Q: What is the target, and where does the binder sit?

A: It is a phage tail protein, or possibly one domain of it. An antibody Fv covers a largely hydrophobic patch of helices and adjoining loops. All structures and binding outcomes here are computed, not measured.

Q: The target sequence is: MTAEQQIYALLSPLLGVFPEHLPNNTPLPALFYQRIGGQKRSTNCGYDEEPEIRLTLFAPYPKERADLVAQIKAVCTAAGLEQDNPTQYSFDYATKAHVAIWSYRVDE

The starting binder is: VH: QVQLVQSGAEVKKPGASVKVSCKASGYTFTDYVISWVRQAPGQGLEWMGWILPIVGFPNYAQKLQGRVTMTTDTSTSTAYMELRSLRSDDTAVYYCARGIFHYKQVLDLWGRGTLVTVSS VL: DIQMTQSPSSVSASVGDRVTITCRASQGISYSLAWYQQKPGKAPKLLIYAADTLESGVPSRFSGSGSGTDFTLTISSLQPEDFATYYCQQASFLSSTFGGGTKVEIK

In silico complex, binder last:
Amino acid sequence: MTAEQQIYALLSPLLGVFPEHLPNNTPLPALFYQRIGGQKRSTNCGYDEEPEIRLTLFAPYPKERADLVAQIKAVCTAAGLEQDNPTQYSFDYATKAHVAIWSYRVDE
Amino acid sequence: QVQLVQSGAEVKKPGASVKVSCKASGYTFTDYVISWVRQAPGQGLEWMGWILPIVGFPNYAQKLQGRVTMTTDTSTSTAYMELRSLRSDDTAVYYCARGIFHYKQVLDLWGRGTLVTVSS
Amino acid sequence: DIQMTQSPSSVSASVGDRVTITCRASQGISYSLAWYQQKPGKAPKLLIYAADTLESGVPSRFSGSGSGTDFTLTISSLQPEDFATYYCQQASFLSSTFGGGTKVEIK
């Protein structure tokens, strides 16, 4: 499975999950994922690309955002995923949504 | 033929444990959360928790934390709920239900329920 | 946990009456509310999700409304088969809570 397929299979039972961006009029909360690159991993046999997948979560309330971030991270940790950078928080004026952004390294 | 088939009624003594099974058919088991809901005689519905089958990750109602274990066997498309240290007020019908994605744990498919009676 | 307060606890009505059931969340849940019907000896049946979206196969006399904290289920013209207990459920978070139920009795 691709890194994107693994993220979709893991999270789609919990909330709306979409590639690249949210469709228009998507019910919140919802999340989209993007491949933002890969990091080369040195091995004794050479290089492997380990994809980095960014998750962008939209929630209608700050408490709901906080609860969902914690729950989604717990699920991803149970799946063996490692968070790549600190979680960033913002507000999206177009959707009036509270946003959280972070990423995982996902082996293919 | 999409269904959830639950194990039969149980009679238990206080202090014992019960394990209820819930076999899914007609859909991809790992695509959906399984929730457990119980109903004491003459009472309302009480959510017990859910399990995410693809990784076996459970989330329990705080009231039941420490007494409940939810598991799955993806090879048989079966969910299990075990309740330990039974008390008489655990007498209830125990339901399993499937959550639809996009609207969180909205329960569109229910098992018929399993009566668990806890009596001396 | 989010508490769900459902009212009334019971209602007695005649065939053809409009019946209104309300549900209030202790904090905002946006549109993440579902309604269930349960007949004696049966599992609950989903009627409405996302506050106002009718589940497939549910008669159009059932409707839902509300957002945030205050929600309503309406049966526009009560039928004999509608006597049952109705439950709301908050579904805004990965933990869930049901209302106490409303028993609808037909005179």

How do they meet?

A: Numbering runs sequentially along each chain. Binder residues carry HC or LC, for heavy or light chain; the rest are the target's. The HC loops surround Pro13 and Leu14 and reach Val75 and Ala79, while LC loops meet Tyr61 and Gln71. Each step is compared with the incumbent, the best design so far.

Q: Would proline in place of HC Val33 change binding?

A: Yes, it is predicted to be much weaker. Valine in CDR-H1 rests against Pro13, and the variant has no reliable pose. Proline removes a backbone NH and may distort the loop.

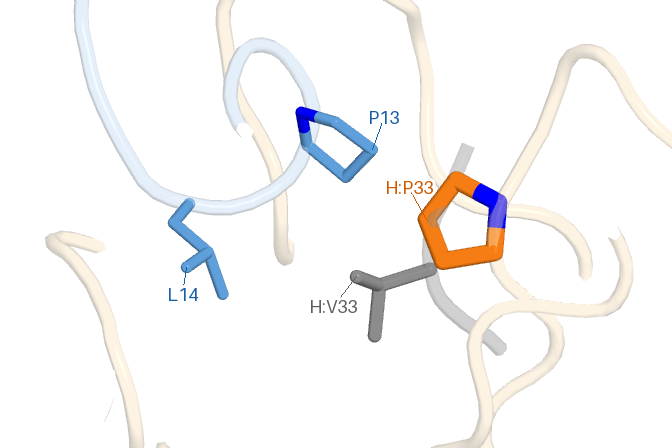
Proline in place of HC Val33 near Pro13 and Leu14, with the old side chain gray, the new orange and target residues blue. In every panel, a dashed line is a polar contact in that particular model; the description keeps to bonds found in a majority of the models.

Q: Do leucine in place of HC Val55 and phenylalanine in place of LC Leu94 strengthen binding?

A: No, predicted binding drops sharply. The original residues meet Leu10 and Ala79, and Gln71, respectively. The variant cannot be placed confidently; either larger side chain might crowd the interface.

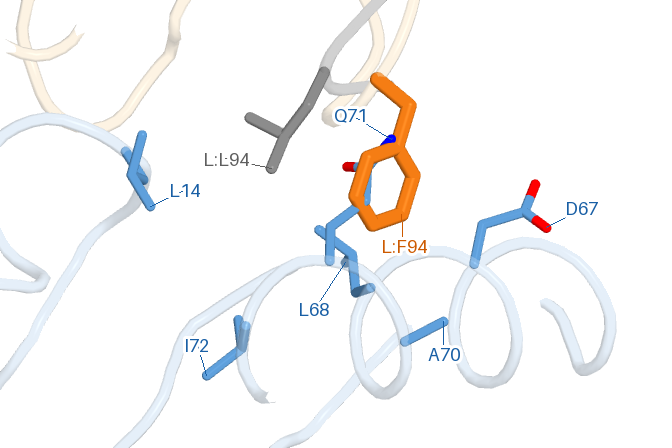
Phenylalanine in place of LC Leu94, overlaid on the earlier pose near Asp67, Leu68 and Gln71.

Q: Is leucine in place of HC Phe57, with tyrosine in place of HC Phe101, a gain or a loss?

A: A predicted loss. The first ring covers Ala74, Val75 and Ala78, the second Ser12 and Pro13. The new pose is uncertain, and neither replacement can be singled out.

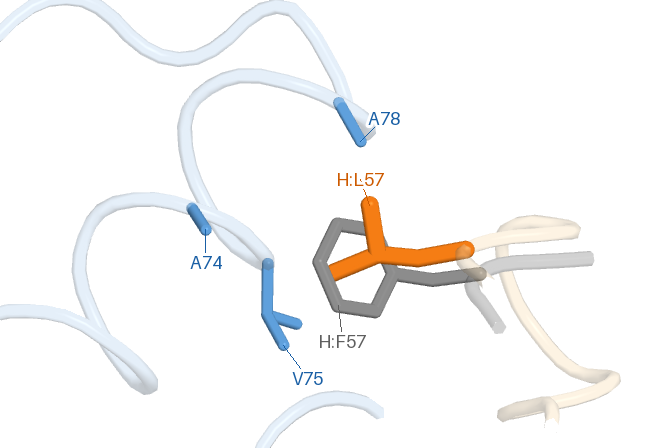
Leucine in place of HC Phe57 near Ala74, Val75 and Ala78.

Q: Would glutamate in place of HC Tyr32 make a difference?

A: Yes, modelled binding is far weaker, with no dependable pose. Tyrosine only grazes Pro13, so contacts explain little; its ring may support the binder's own loops.

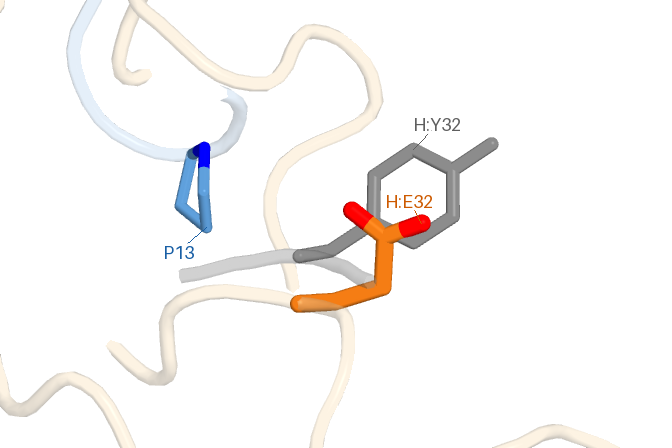
Glutamate in place of HC Tyr32 near Pro13.

Q: Does arginine in place of HC Phe101 strengthen binding?

A: Yes, greatly, in the prediction. This CDR-H3 position trades packing against Ser12 and Pro13 for a hydrogen bond to Ser12. HC His102 gains a backbone-to-backbone hydrogen bond with Ser12, and both it and LC Phe93 now reach Leu15, though HC Leu52 loses Val75. A polar partner seems to suit the serine and settle the loop. This becomes the incumbent.

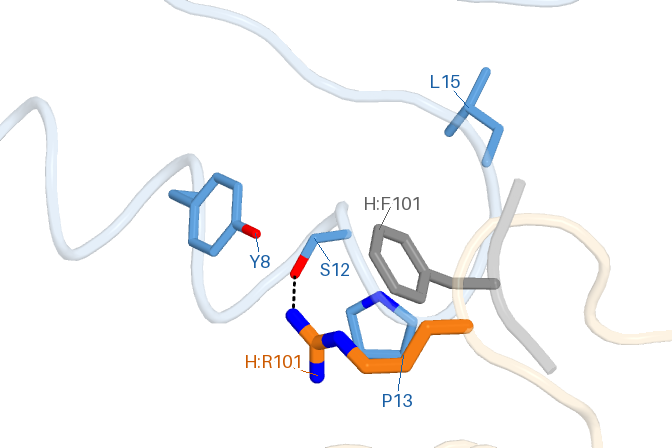
Arginine in place of HC Phe101 near Tyr8, Ser12, Pro13 and Leu15.

Q: Is isoleucine in place of HC Phe57 a gain or a loss?

A: A large predicted loss. In the incumbent, this CDR-H2 ring spans Gln71, Ala74 and Val75; isoleucine reaches only Ala78. HC Leu52 regains Val75, but contacts with Leu10 and Leu15 disappear. A broad ring probably covers this helix better.

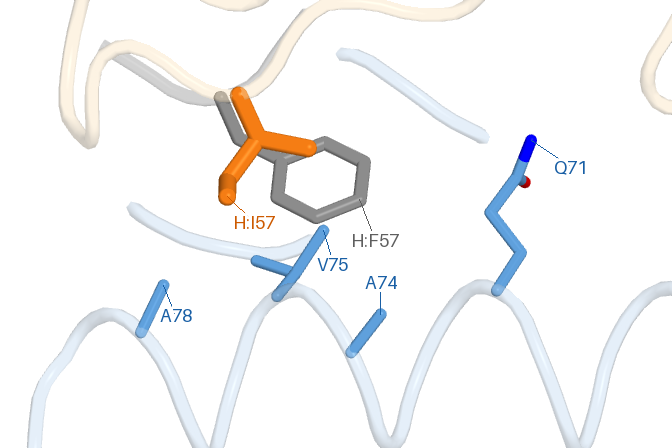
Isoleucine in place of HC Phe57 near Gln71, Ala74, Val75 and Ala78.

Q: Would glutamate in place of HC Asp31, with lysine in place of HC Arg101, alter binding?

A: No, predicted binding is essentially unchanged, and the incumbent stays. Either acid just brushes Pro13. Lysine only skims Ser12, so arginine's hydrogen bond may be dispensable, unless glutamate compensates.

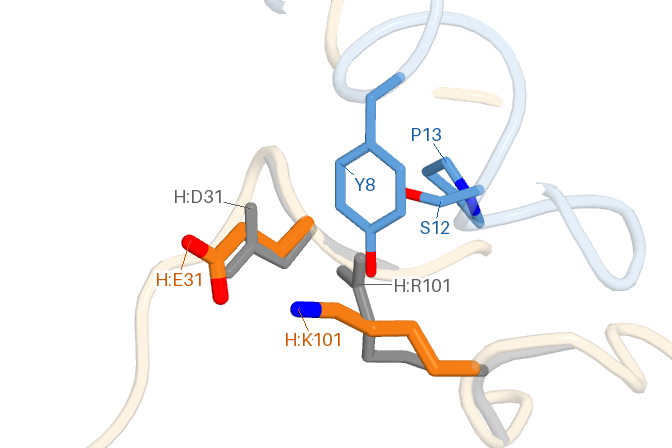
Lysine in place of HC Arg101 and glutamate in place of HC Asp31 near Tyr8, Ser12 and Pro13.

Q: Does isoleucine in place of HC Leu52 strengthen binding?

A: No, computed binding is much weaker, and no convincing pose emerges. Leucine nestles against Pro13 and Leu14. Isoleucine is equally large but branches nearer the backbone, suggesting that shape matters here.

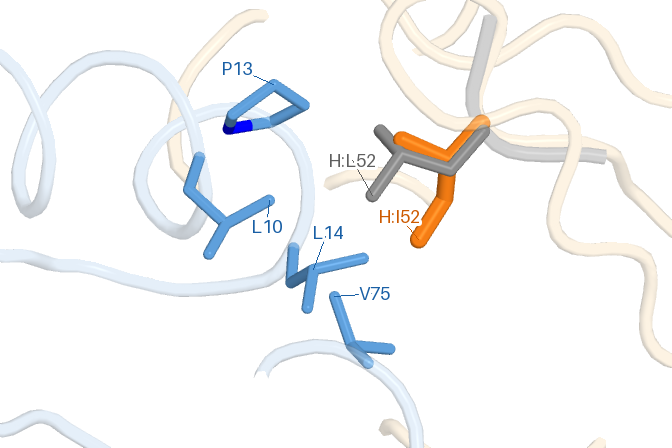
Isoleucine in place of HC Leu52 near Leu10, Pro13, Leu14 and Val75.

Q: Is lysine in place of HC Phe57, with leucine in place of HC Arg101, a gain or a loss?

A: A heavy predicted loss, with the pose unresolved. One replacement puts charge where a ring covers Ala74 and Val75; the other removes Ser12's polar partner. Either could be responsible.

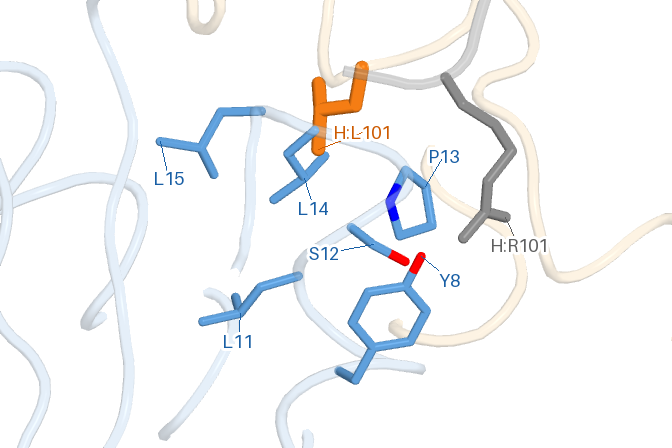
Leucine in place of HC Arg101, overlaid on the earlier pose near Ser12 and Pro13.

Q: Would isoleucine in place of HC Val33 change binding?

A: Yes, it is expected to weaken. Both residues only lightly touch Pro13 and Leu14. HC Leu52 picks up Val75 while LC Phe93 loses Leu15, so the extra bulk may shift the fit.

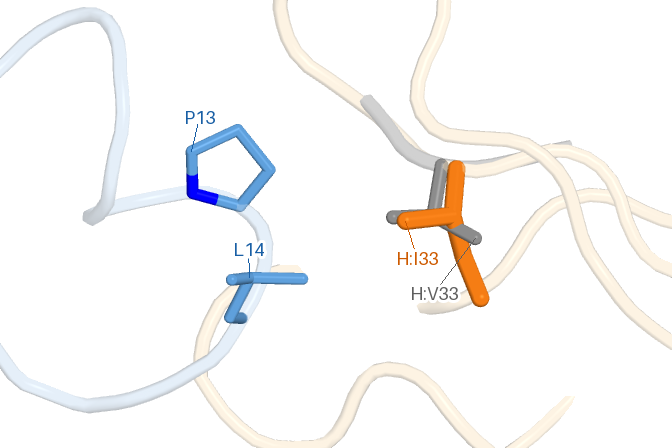
Isoleucine in place of HC Val33 near Pro13 and Leu14.

Q: Do valine in place of HC Ile54 and arginine in place of HC Asn59 strengthen binding?

A: No, predicted binding falls steeply, leaving no trustworthy pose. Isoleucine lies against Ala9 and Leu10, and asparagine grazes Gln71. Reduced hydrophobic cover or a bulky new charge could explain it.

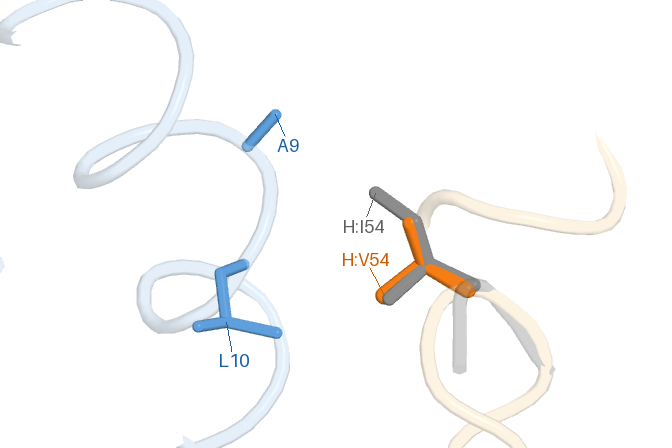
Valine in place of HC Ile54, overlaid on the earlier pose near Ala9 and Leu10.

Q: Is phenylalanine in place of HC Val55 a gain or a loss?

A: A large predicted loss, without a credible pose. Valine fits against Leu10 and Ala79. Together with the earlier variant carrying leucine here, this suggests limited room.

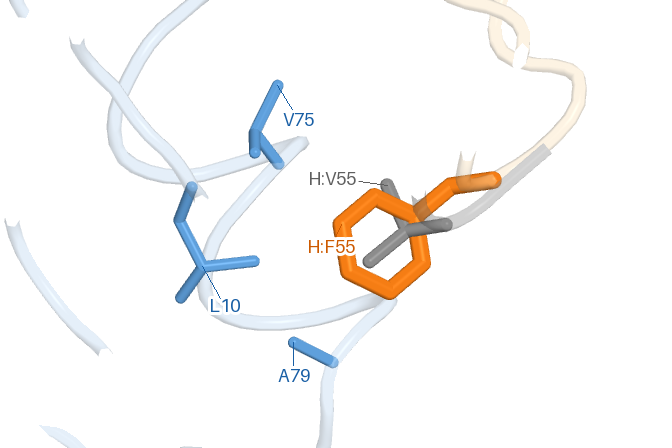
Phenylalanine in place of HC Val55 near Leu10, Val75 and Ala79.

Q: Would isoleucine in place of LC Phe93 affect binding?

A: Yes, modelled binding is weaker. This CDR-L3 ring touches Leu14, Leu15, Leu68 and Gln71. Isoleucine keeps only Leu14 and Leu68, probably lacking the reach.

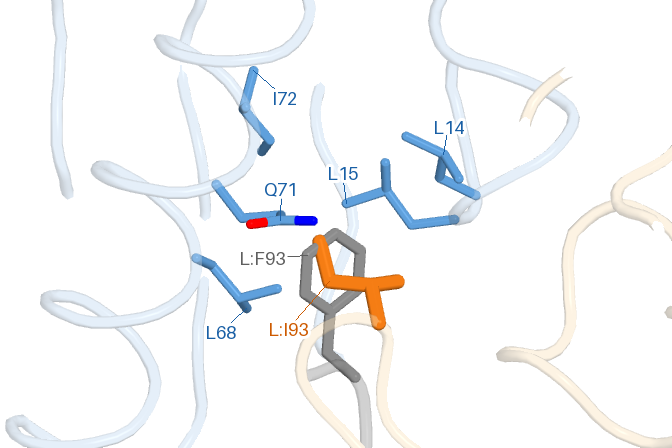
Isoleucine in place of LC Phe93 near Leu14, Leu15, Leu68 and Gln71.

Q: Does leucine in place of HC Tyr32 strengthen binding?

A: No, it is predicted to be far weaker, with no settled pose. Tyrosine's slight contact with Pro13 hardly explains that. Since glutamate also fares badly, a structural role for the ring seems plausible.

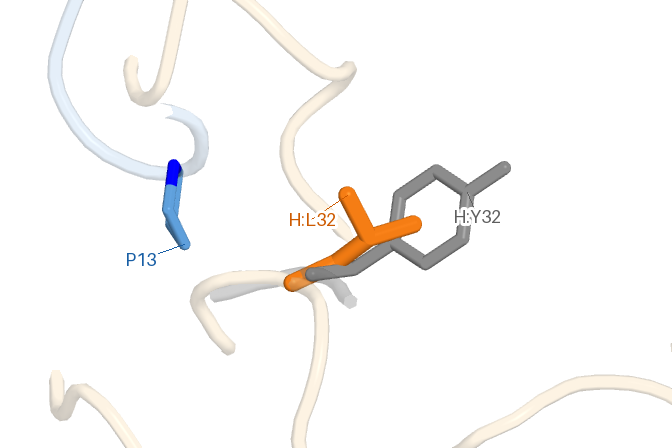
Leucine in place of HC Tyr32 near Pro13.

Q: Is proline in place of HC Lys104 a gain or a loss?

A: A predicted gain, and it is carried forward. Both residues lie against Leu14, while HC Trp50 loses Gln71 and LC Phe93 loses Leu15. Contacts do not explain the improvement; proline may stiffen CDR-H3 or help by removing charge beside a hydrophobic residue.

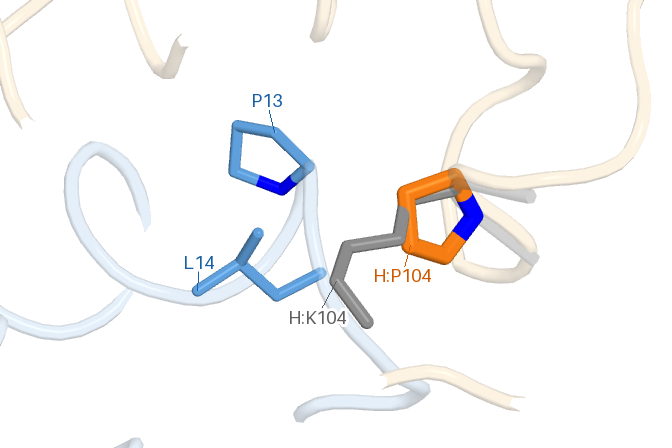
Proline in place of HC Lys104 near Pro13 and Leu14.

Q: Would asparagine in place of HC Gln105, with methionine in place of LC Phe93, change binding?

A: Yes, it is predicted to be stronger, and both are kept. Neither amide touches the target consistently, and long, flexible methionine preserves the ring's contacts with Leu14, Leu68 and Gln71. New packing joins HC Arg101 to Ser12, HC His102 to Phe18 and LC Ser30 to Pro60, while HC Phe57 loses Gln71. Neither replacement can take the credit alone.

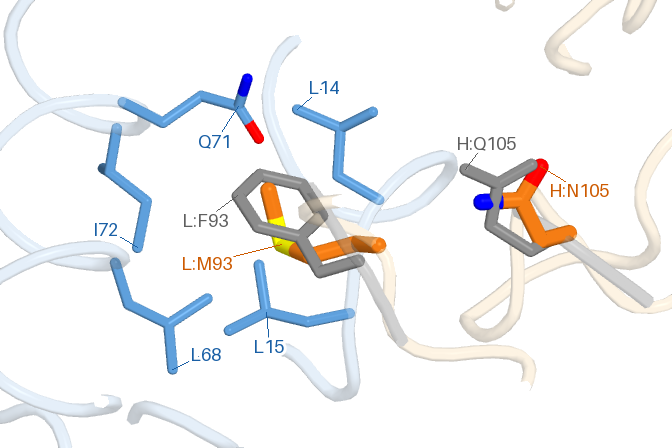
Methionine in place of LC Phe93 and asparagine in place of HC Gln105, with Leu14, Leu68 and Gln71.

Q: Which design is best overall?

A: The one carrying HC Arg101, HC Pro104, HC Asn105 and LC Met93. Its interface is confidently modelled, and its predicted binding far exceeds the starting design's.

Its sequence is: VH: QVQLVQSGAEVKKPGASVKVSCKASGYTFTDYVISWVRQAPGQGLEWMGWILPIVGFPNYAQKLQGRVTMTTDTSTSTAYMELRSLRSDDTAVYYCARGIRHYPNVLDLWGRGTLVTVSS VL: DIQMTQSPSSVSASVGDRVTITCRASQGISYSLAWYQQKPGKAPKLLIYAADTLESGVPSRFSGSGSGTDFTLTISSLQPEDFATYYCQQASMLSSTFGGGTKVEIK

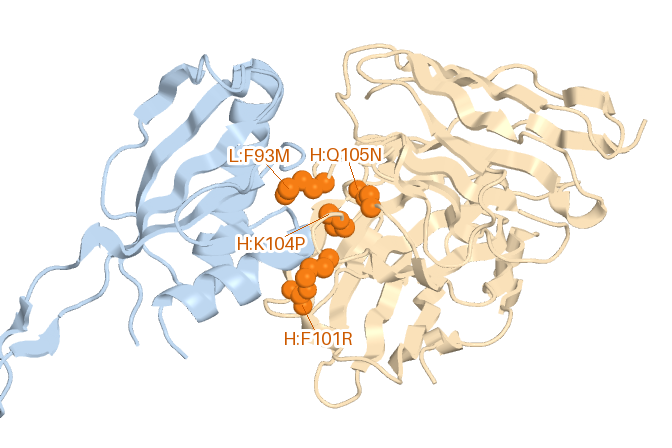
The whole final complex, with the target pale blue, the binder pale orange and changed side chains as orange spheres.

Q: What does this target want from a binder?

A: The predictions favor closely fitted hydrophobic cover around Leu14, from HC Trp50, HC Leu52, HC Pro104 and a long side chain such as LC Met93. HC Ile54 and compact HC Val55 cover Leu10, an aromatic HC Phe57 lies over Ala74 and Val75, and LC Leu94 meets Asp67, Leu68 and Gln71.

They also favor a long, positively charged residue at HC 101 beside Ser12, with hydrogen bonds from the HC His102 backbone to Ser12, HC Asn59 to Gln71, and LC Ser30 to Tyr61 through backbone atoms.

They disfavor replacing HC Tyr32 or HC Val33 despite their light contacts, enlarging HC Val55, and putting isoleucine at HC 52, HC 57 or LC 93. Here, hydrophobic side chains appear to need a matching shape.